The target is a cupin domain-containing protein from Sphingomonadales.

Target sequence: MTIVCFGSLDPAGVDAGPASDRIVSGDPRATLWVYHESEDGRFSAGVWQCTPGRWRIACEEQEYCHILSGSGAVISSDGRRFSITAGDQFVVPSGFVGEWEVVETMKKNWVVMLP

Starting nanobody, numbered sequentially along the chain: DVQLVESGGGLVQPGGSLRLSCAASGRTISDDVAGWFRQAPGKEREFVVAINSKGYTRDAVSLEGRFTISRDNAKNTVYLQINSLRPEDTAVYYCASWTGVKFLGSGNDIGVDYWGQGTLVTVSS

A model of the two together, with the target as the first chain:
Amino acid sequence: MTIVCFGSLDPAGVDAGPASDRIVSGDPRATLWVYHESEDGRFSAGVWQCTPGRWRIACEEQEYCHILSGSGAVISSDGRRFSITAGDQFVVPSGFVGEWEVVETMKKNWVVMLP
Amino acid sequence: DVQLVESGGGLVQPGGSLRLSCAASGRTISDDVAGWFRQAPGKEREFVVAINSKGYTRDAVSLEGRFTISRDNAKNTVYLQINSLRPEDTAVYYCASWTGVKFLGSGNDIGVDYWGQGTLVTVSS
Repeated sequence: MTIVCFGSLDPAGVDAGPASDRIVSGDPRATLWVYHESEDGRFSAGVWQCTPGRWRIACEEQEYCHILSGSGAVISSDGRRFSITAGDQFVVPSGFVGEWEVVETMKKNWVVMLP
Repeated sequence: DVQLVESGGGLVQPGGSLRLSCAASGRTISDDVAGWFRQAPGKEREFVVAINSKGYTRDAVSLEGRFTISRDNAKNTVYLQINSLRPEDTAVYYCASWTGVKFLGSGNDIGVDYWGQGTLVTVSS
């Protein structure tokens, strides 16, 4: 058994929305690269990139995010704005409702745990 | 040409049960994740349940385990069993399939590769 090194892999990128009916503004288009997935599909890790725009999110998963480049914000349903930029690390907890905004094309490492 | 065709919707009374079917054609879906979503009038589409290629299932926590997915790979078909039906379960139910891992049931329900046209379930009041 060995560790999964992202640099040793070349997964195909997958069109990652967001879905058009969730878009608030802009024309955000995301690409997802999945580097690891547990057998039951509940734990996964990879890379994501998205062009500028703003869309609604309602998260059932827990997601760790490490922003590699770009800028934007996560906005909670009560209107609180959490600015995010390269170097920031945070968790979007399960049950979060709000919006994701990308101002400059954003790239992140992510880890997801599904309930 | 890939198609997912749902059937089994209809009018049911509260407390009843219903089984929906989703027949796939144009693609063998046994290696896919298959799932069910629903959209109630005036609401956004929401995740209900999914089953991966290895038989592991996941359901939306808010649905209290009343929704069970299964698959019959020989028939290229996925099922949704809905028990203890409530008026709040009235919705159009959509079959979906995708490959690999996707963010499910959230604003990042991206990468669903194939959607059905939906089947209406109405639970009388």

All structures and changes in binding described here are computational predictions, not measurements.

The first variant is Asn52Gln + Gly107Asp, in the nanobody's CDR2 and CDR3 loops. Neither original residue has assignable contacts, because the starting design cannot be placed reliably on the target. The variant scores below the start, which remains the parent sequence. Its placement is also uncertain, so no contact explains the decline.

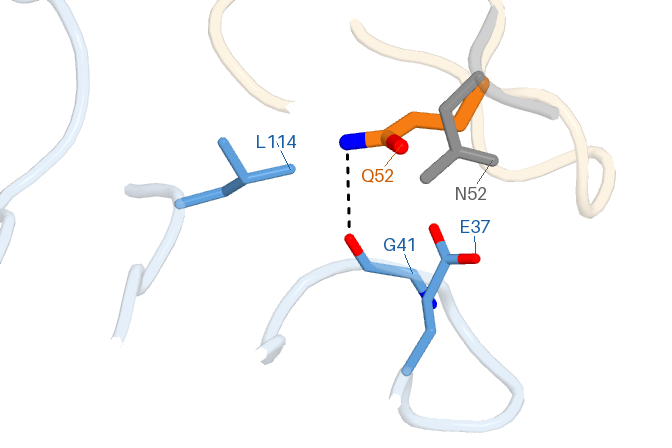
Asn52Gln near target Glu37, Gly41 and Leu114, with the old binder overlaid on the new pose (old side chain gray, new orange, target blue). Only one of the repeated predictions is pictured each time, with dashes for its possible hydrogen bonds; some don't hold up in repeat predictions, and the text doesn't count them.

Val101Ser + Phe103Tyr adds hydroxyl groups at two CDR3 positions whose contacts are likewise undefined. The pair is predicted to stabilize the complex and enters the parent sequence. Ser101 hydrogen-bonds to target Glu37, while Tyr103 rests against target Leu114. Either contact may help settle the loop.

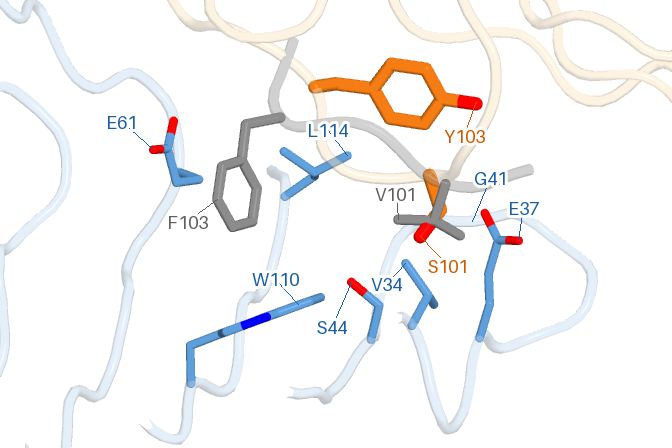
Val101Ser + Phe103Tyr with target Glu37, Glu61 and Leu114.

Tyr56Asp + Thr99Tyr replaces a CDR2 ring lying against target Glu39 and Asp40, and a CDR3 threonine grazing target Val14. The variant is inferior by the score and is dropped. It has no dependable pose; repulsion between Asp56 and the acidic target loop is one possible cause.

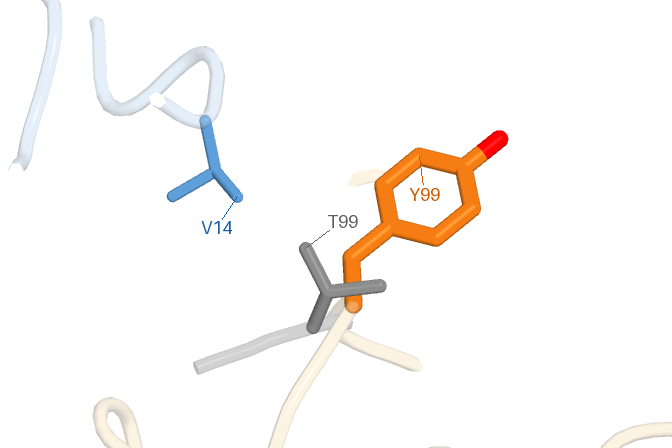
Thr99Tyr beside target Val14, overlaid on the earlier design's pose.

Tyr56Phe + Arg58Asn alters the same tyrosine and nearby Arg58, which forms a salt bridge with target Glu60 and touches Leu114. This variant scores far below the parent sequence. Its placement becomes uncertain, perhaps because it lacks the tyrosine hydroxyl, the reach of arginine, or both.

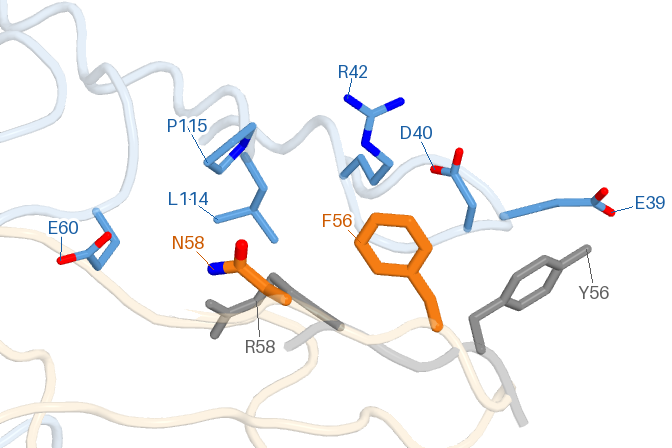
Tyr56Phe + Arg58Asn with target Glu39, Asp40, Glu60 and Leu114.

Tyr56Pro + Arg58Lys tests those same contacts. It is predicted to destabilize the complex greatly, and again no reliable pose emerges. Keeping a positive charge at 58 is not sufficient here, possibly because proline removes the aromatic surface and constrains the backbone.

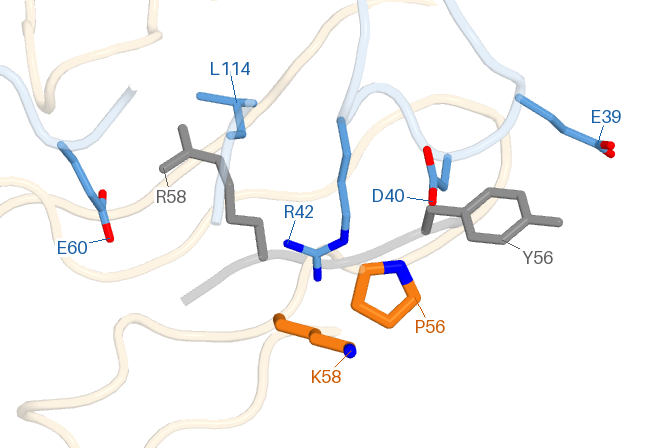
Tyr56Pro + Arg58Lys on the earlier design's pose, near target Glu39, Asp40 and Glu60.

Ser101Tyr + Tyr103Asn replaces the residues touching target Glu37 and Leu114. The result scores below the parent sequence, so Ser101 and Tyr103 stay. New contacts cannot be assigned, but added bulk at 101 or loss of the ring at 103 could be responsible.

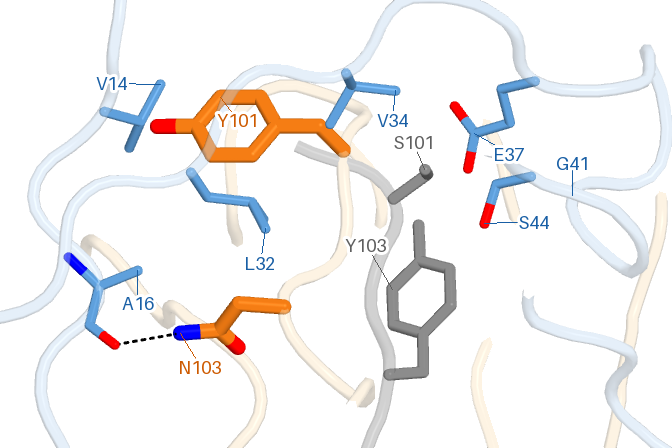
Ser101Tyr + Tyr103Asn with target Leu32, Val34 and Glu37.

In Lys102Phe + Ile110Phe, the outgoing CDR3 lysine only brushes target Leu32, and the isoleucine contacts target Ala16. Superior by the score, this variant becomes the parent sequence. Phe102 meets target Gly41 and Leu114, and its backbone hydrogen-bonds to Glu37. Phe110 spreads over target Ala16, Gly17, Pro18 and Trp55, while Tyr103 gains a hydrogen bond to target Glu63. Greater burial of nonpolar surface probably helps, though neither ring can be credited alone.

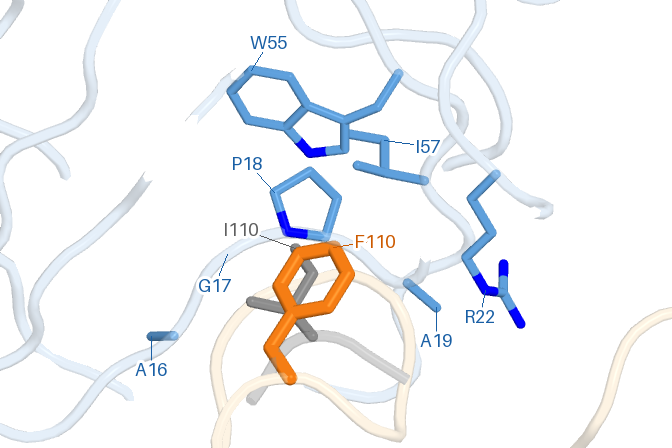
Ile110Phe with target Ala16, Gly17, Pro18 and Trp55.

Arg58Ile + Tyr103Phe removes the groups that bond to target Glu60 and Glu63. The variant scores about level with the parent sequence and is not adopted. Ile58 still touches target Leu114, Phe103 retains target Glu61, Trp110 and Val112, and binder Phe47 now reaches Glu60. Packing may therefore offset the missing polar bonds.

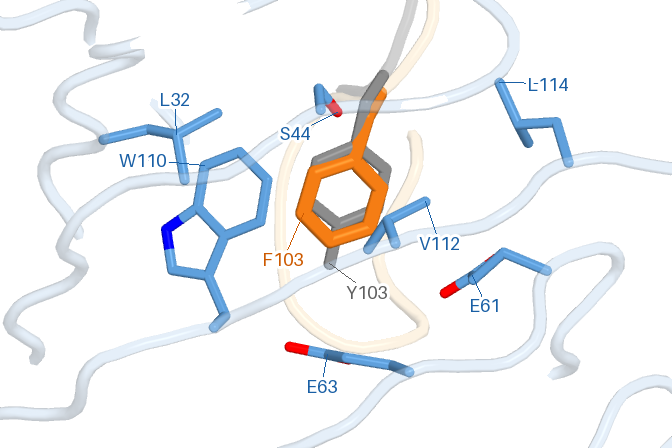
Tyr103Phe with target Glu61, Glu63, Trp110 and Val112.

Phe110Tyr adds a hydroxyl to the ring covering target Ala16 through Pro18 and Trp55. The score is essentially unchanged, and Phe110 stays. Tyrosine exchanges the Trp55 contact for target Ala19, suggesting that this surface accepts either ring.

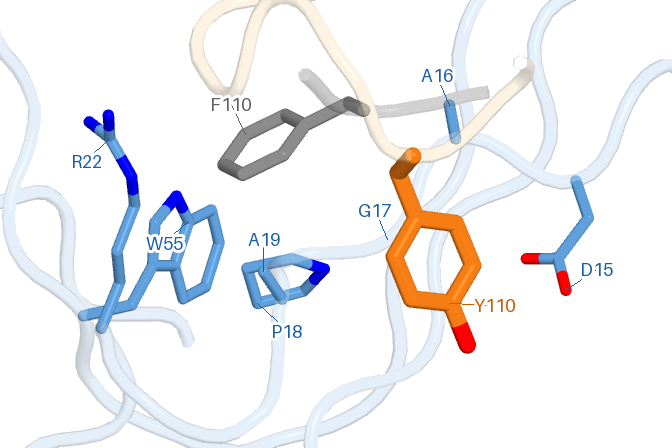
Phe110Tyr with target Ala16, Pro18, Ala19 and Trp55.

Arg58Phe changes only the arginine that pairs with target Glu60 and touches Leu114. The mutation is predicted to stabilize the complex and is carried forward. Phe58 lies against target Glu60, Leu114 and Pro115, and the binder's framework Arg45 gains a salt bridge to target Asp21. A broad hydrophobic face apparently serves position 58 better than a charge does.

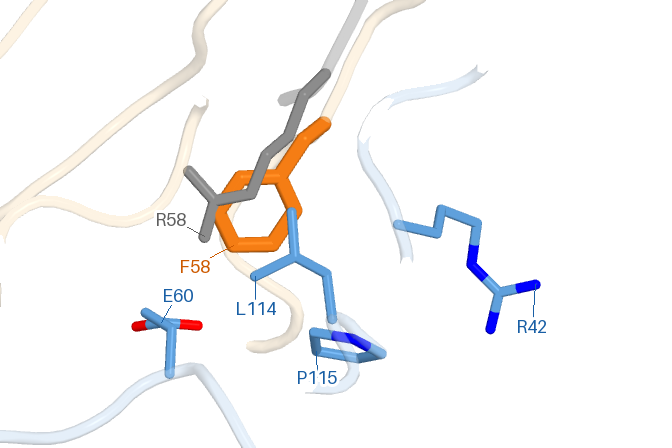
Arg58Phe with target Glu60, Leu114 and Pro115.

Ser101Trp enlarges a residue that now only skims target Val34 and Glu37. It scores below the parent sequence and is discarded. The tryptophan finds no consistent partner, the nanobody shifts, and binder Tyr56 leaves target Glu39 and Asp40 for Arg42. As the earlier Ser101Tyr variant also suggests, a large ring probably fits poorly here.

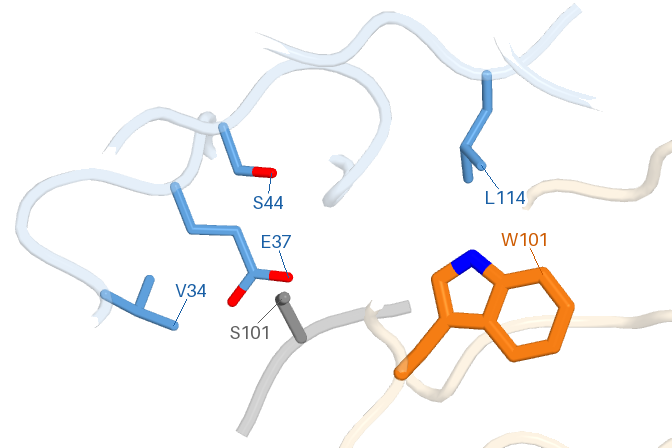
Ser101Trp with target Val34, Glu37 and Ser44.

Phe102Val + Gly105His replaces the ring against target Gly41 and Leu114, along with a glycine lightly touching target Leu32 and Glu61. The pair is inferior by the score. His105 hydrogen-bonds to target Trp48, Glu63 and Lys108, but Val102 keeps only Leu114, and binder Phe58 loses target Glu60 and Pro115. The lost packing may outweigh the new bonds.

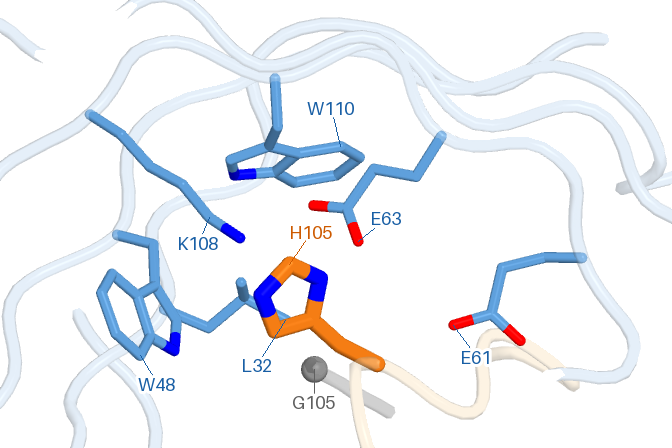
Gly105His with target Trp48, Glu63 and Lys108.

Asn52Phe + Phe110Leu alters an asparagine at the fringe of target Glu39 through Gly41 and the ring now contacting target Pro18, Trp55 and Ile57. The combination is predicted to destabilize the complex. In a shifted pose, Phe52 meets target Gly41 and Leu114, Leu110 reaches only target Ala16 and Gly17, and binder Arg45 loses its bridge to Asp21. Either mutation could drive the displacement, and neither is kept.

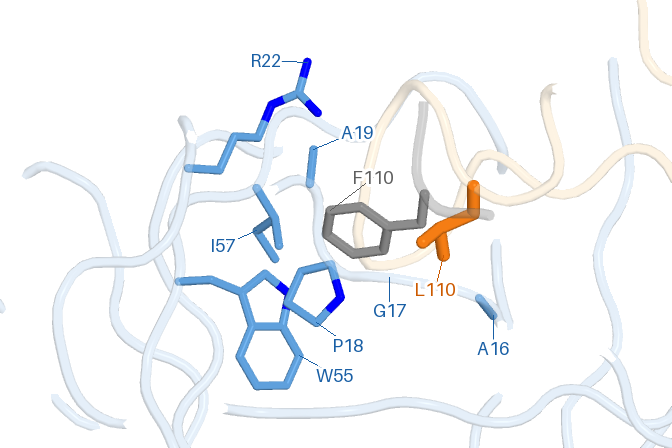
Phe110Leu with target Ala16, Gly17, Pro18 and Trp55.

Tyr103Arg + Phe110Ile replaces that same phenylalanine and a tyrosine that lies among target Leu32, Glu61, Trp110 and Val112 while bonding to Glu63. The variant scores below the parent sequence. Arg103 forms salt bridges with both glutamates but approaches the positive target Lys108, and Ile110 touches only target Ala16. The pose shifts, plausibly reflecting charge repulsion, reduced packing, or both.

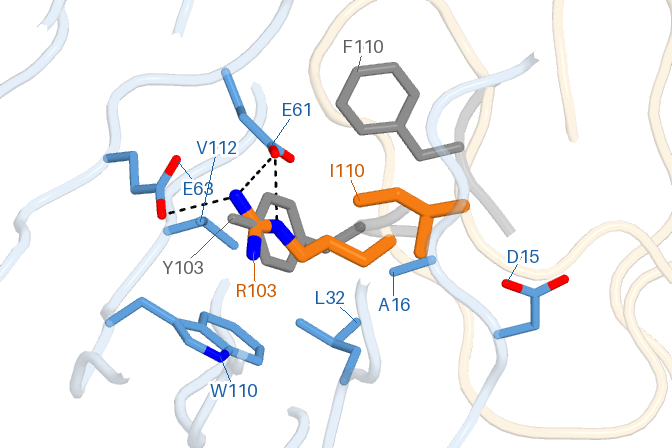
Tyr103Arg + Phe110Ile with target Ala16, Glu61, Glu63 and Trp110.

Gly100Ala + Ser106His changes a CDR3 glycine with no persistent contact and a serine that touches target Trp100 and hydrogen-bonds to target Lys108. This variant scores far above the parent sequence and replaces it. His106 nestles against target Trp48 and Trp110, hydrogen-bonds to Glu63, and bonds through its backbone to Glu61. In CDR2, Asn52 and Tyr56 gain hydrogen bonds to the target's Asp40 backbone and Arg42, respectively. Histidine, both aromatic and polar, seems well matched to its pocket. Ala100 only grazes target Val14, but may contribute by stiffening the loop.

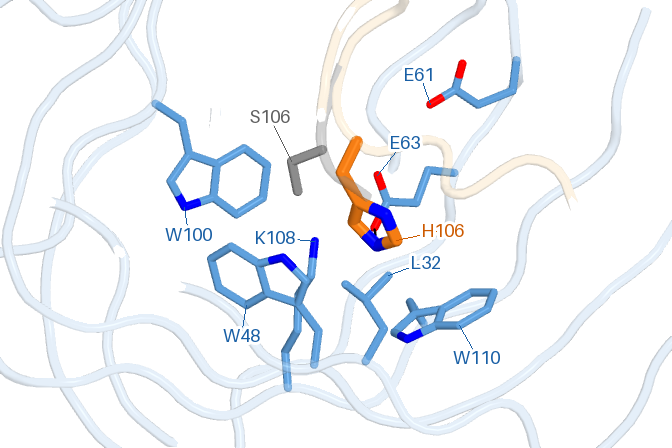
Ser106His with target Trp48, Glu61, Glu63 and Trp110.

Tyr56Trp + Gly105Ser replaces a tyrosine that now touches target Leu114 and hydrogen-bonds to Arg42 and the Pro115 backbone, plus a glycine just reaching target Glu61. The pair is predicted to destabilize the complex severely. Trp56 contacts only target Asp40, while Ser105 remains as peripheral as the glycine. Loss of the tyrosine's bonds is the likelier cause, although the mutations are not tested separately.

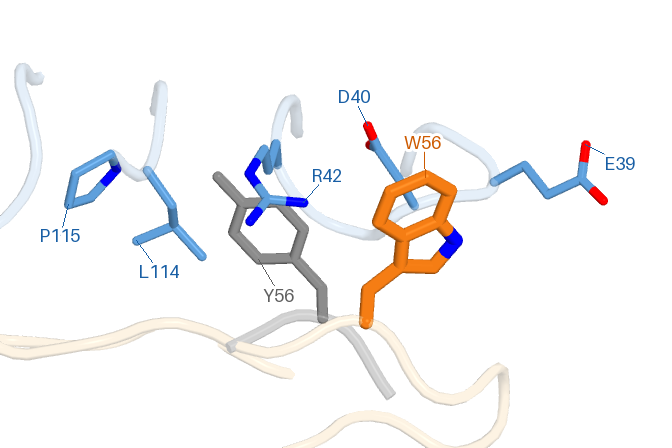
Tyr56Trp with target Asp40, Arg42, Leu114 and Pro115.

Leu104Ile + Asn108Phe alters a CDR3 leucine loosely touching target Val14, Ala16 and Leu32, and an asparagine hydrogen-bonded to target Glu60 and the Ala58 backbone. Inferior by the score, the variant is set aside. Ile104 contacts target Glu61, Val112 and Leu114, and Phe108 contacts Glu60 and Leu114, but the asparagine's bonds disappear. Added hydrophobic contact apparently cannot replace that pairing with the target strand.

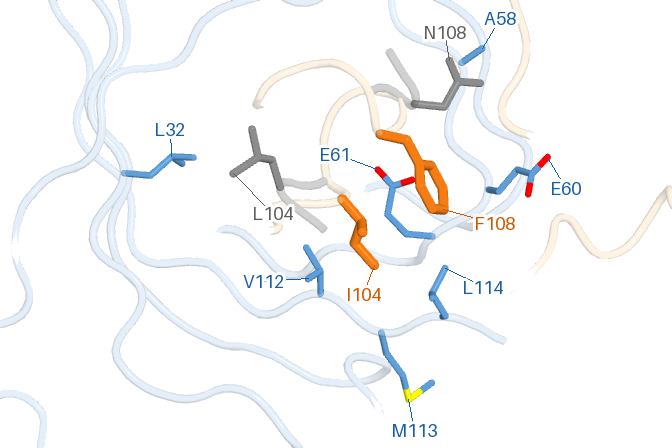
Leu104Ile + Asn108Phe with target Ala58, Glu60, Glu61 and Leu114.

The best design overall is Arg58Phe + Gly100Ala + Val101Ser + Lys102Phe + Phe103Tyr + Ser106His + Ile110Phe. It scores far above the start and has a confidently predicted interface.

Its sequence is: DVQLVESGGGLVQPGGSLRLSCAASGRTISDDVAGWFRQAPGKEREFVVAINSKGYTFDAVSLEGRFTISRDNAKNTVYLQINSLRPEDTAVYYCASWTASFYLGHGNDFGVDYWGQGTLVTVSS

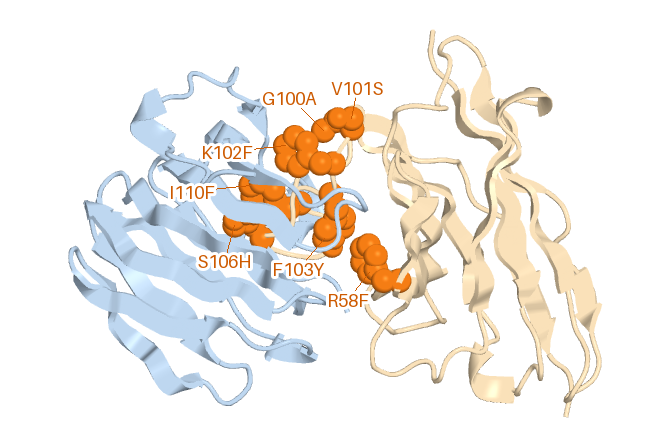
The final complex, with the target pale blue, the binder pale orange and the mutated side chains as orange spheres.

Against this target, the predictions favor aromatic side chains on nonpolar patches, supported by specific hydrogen bonds. Binder Phe58 covers target Leu114 and Pro115, Phe102 ends up against target Val14 and Val34, and Phe or Tyr at 110 covers target Ala16 through Pro18. A ring also appears preferable at binder position 103. The favored polar anchors are His106 beside target Trp48, Glu63 and Trp110, Tyr56 at target Arg42 and Pro115, and Asn108 along target Ala58 and Glu60. Around them, untested binder residues supply modelled salt bridges: Glu44 and Asp109 to target Arg22, Arg45 to Asp21, and Lys54 to Glu37.

The predictions disfavor a bulky ring at binder position 101. On the less certain evidence of paired mutations, they also disfavor replacing Asn52, Tyr56 or Asn108, and placing aliphatic side chains at 102 or 110. New hydrogen bonds or salt bridges tend not to raise the score when they come at the cost of established aromatic packing.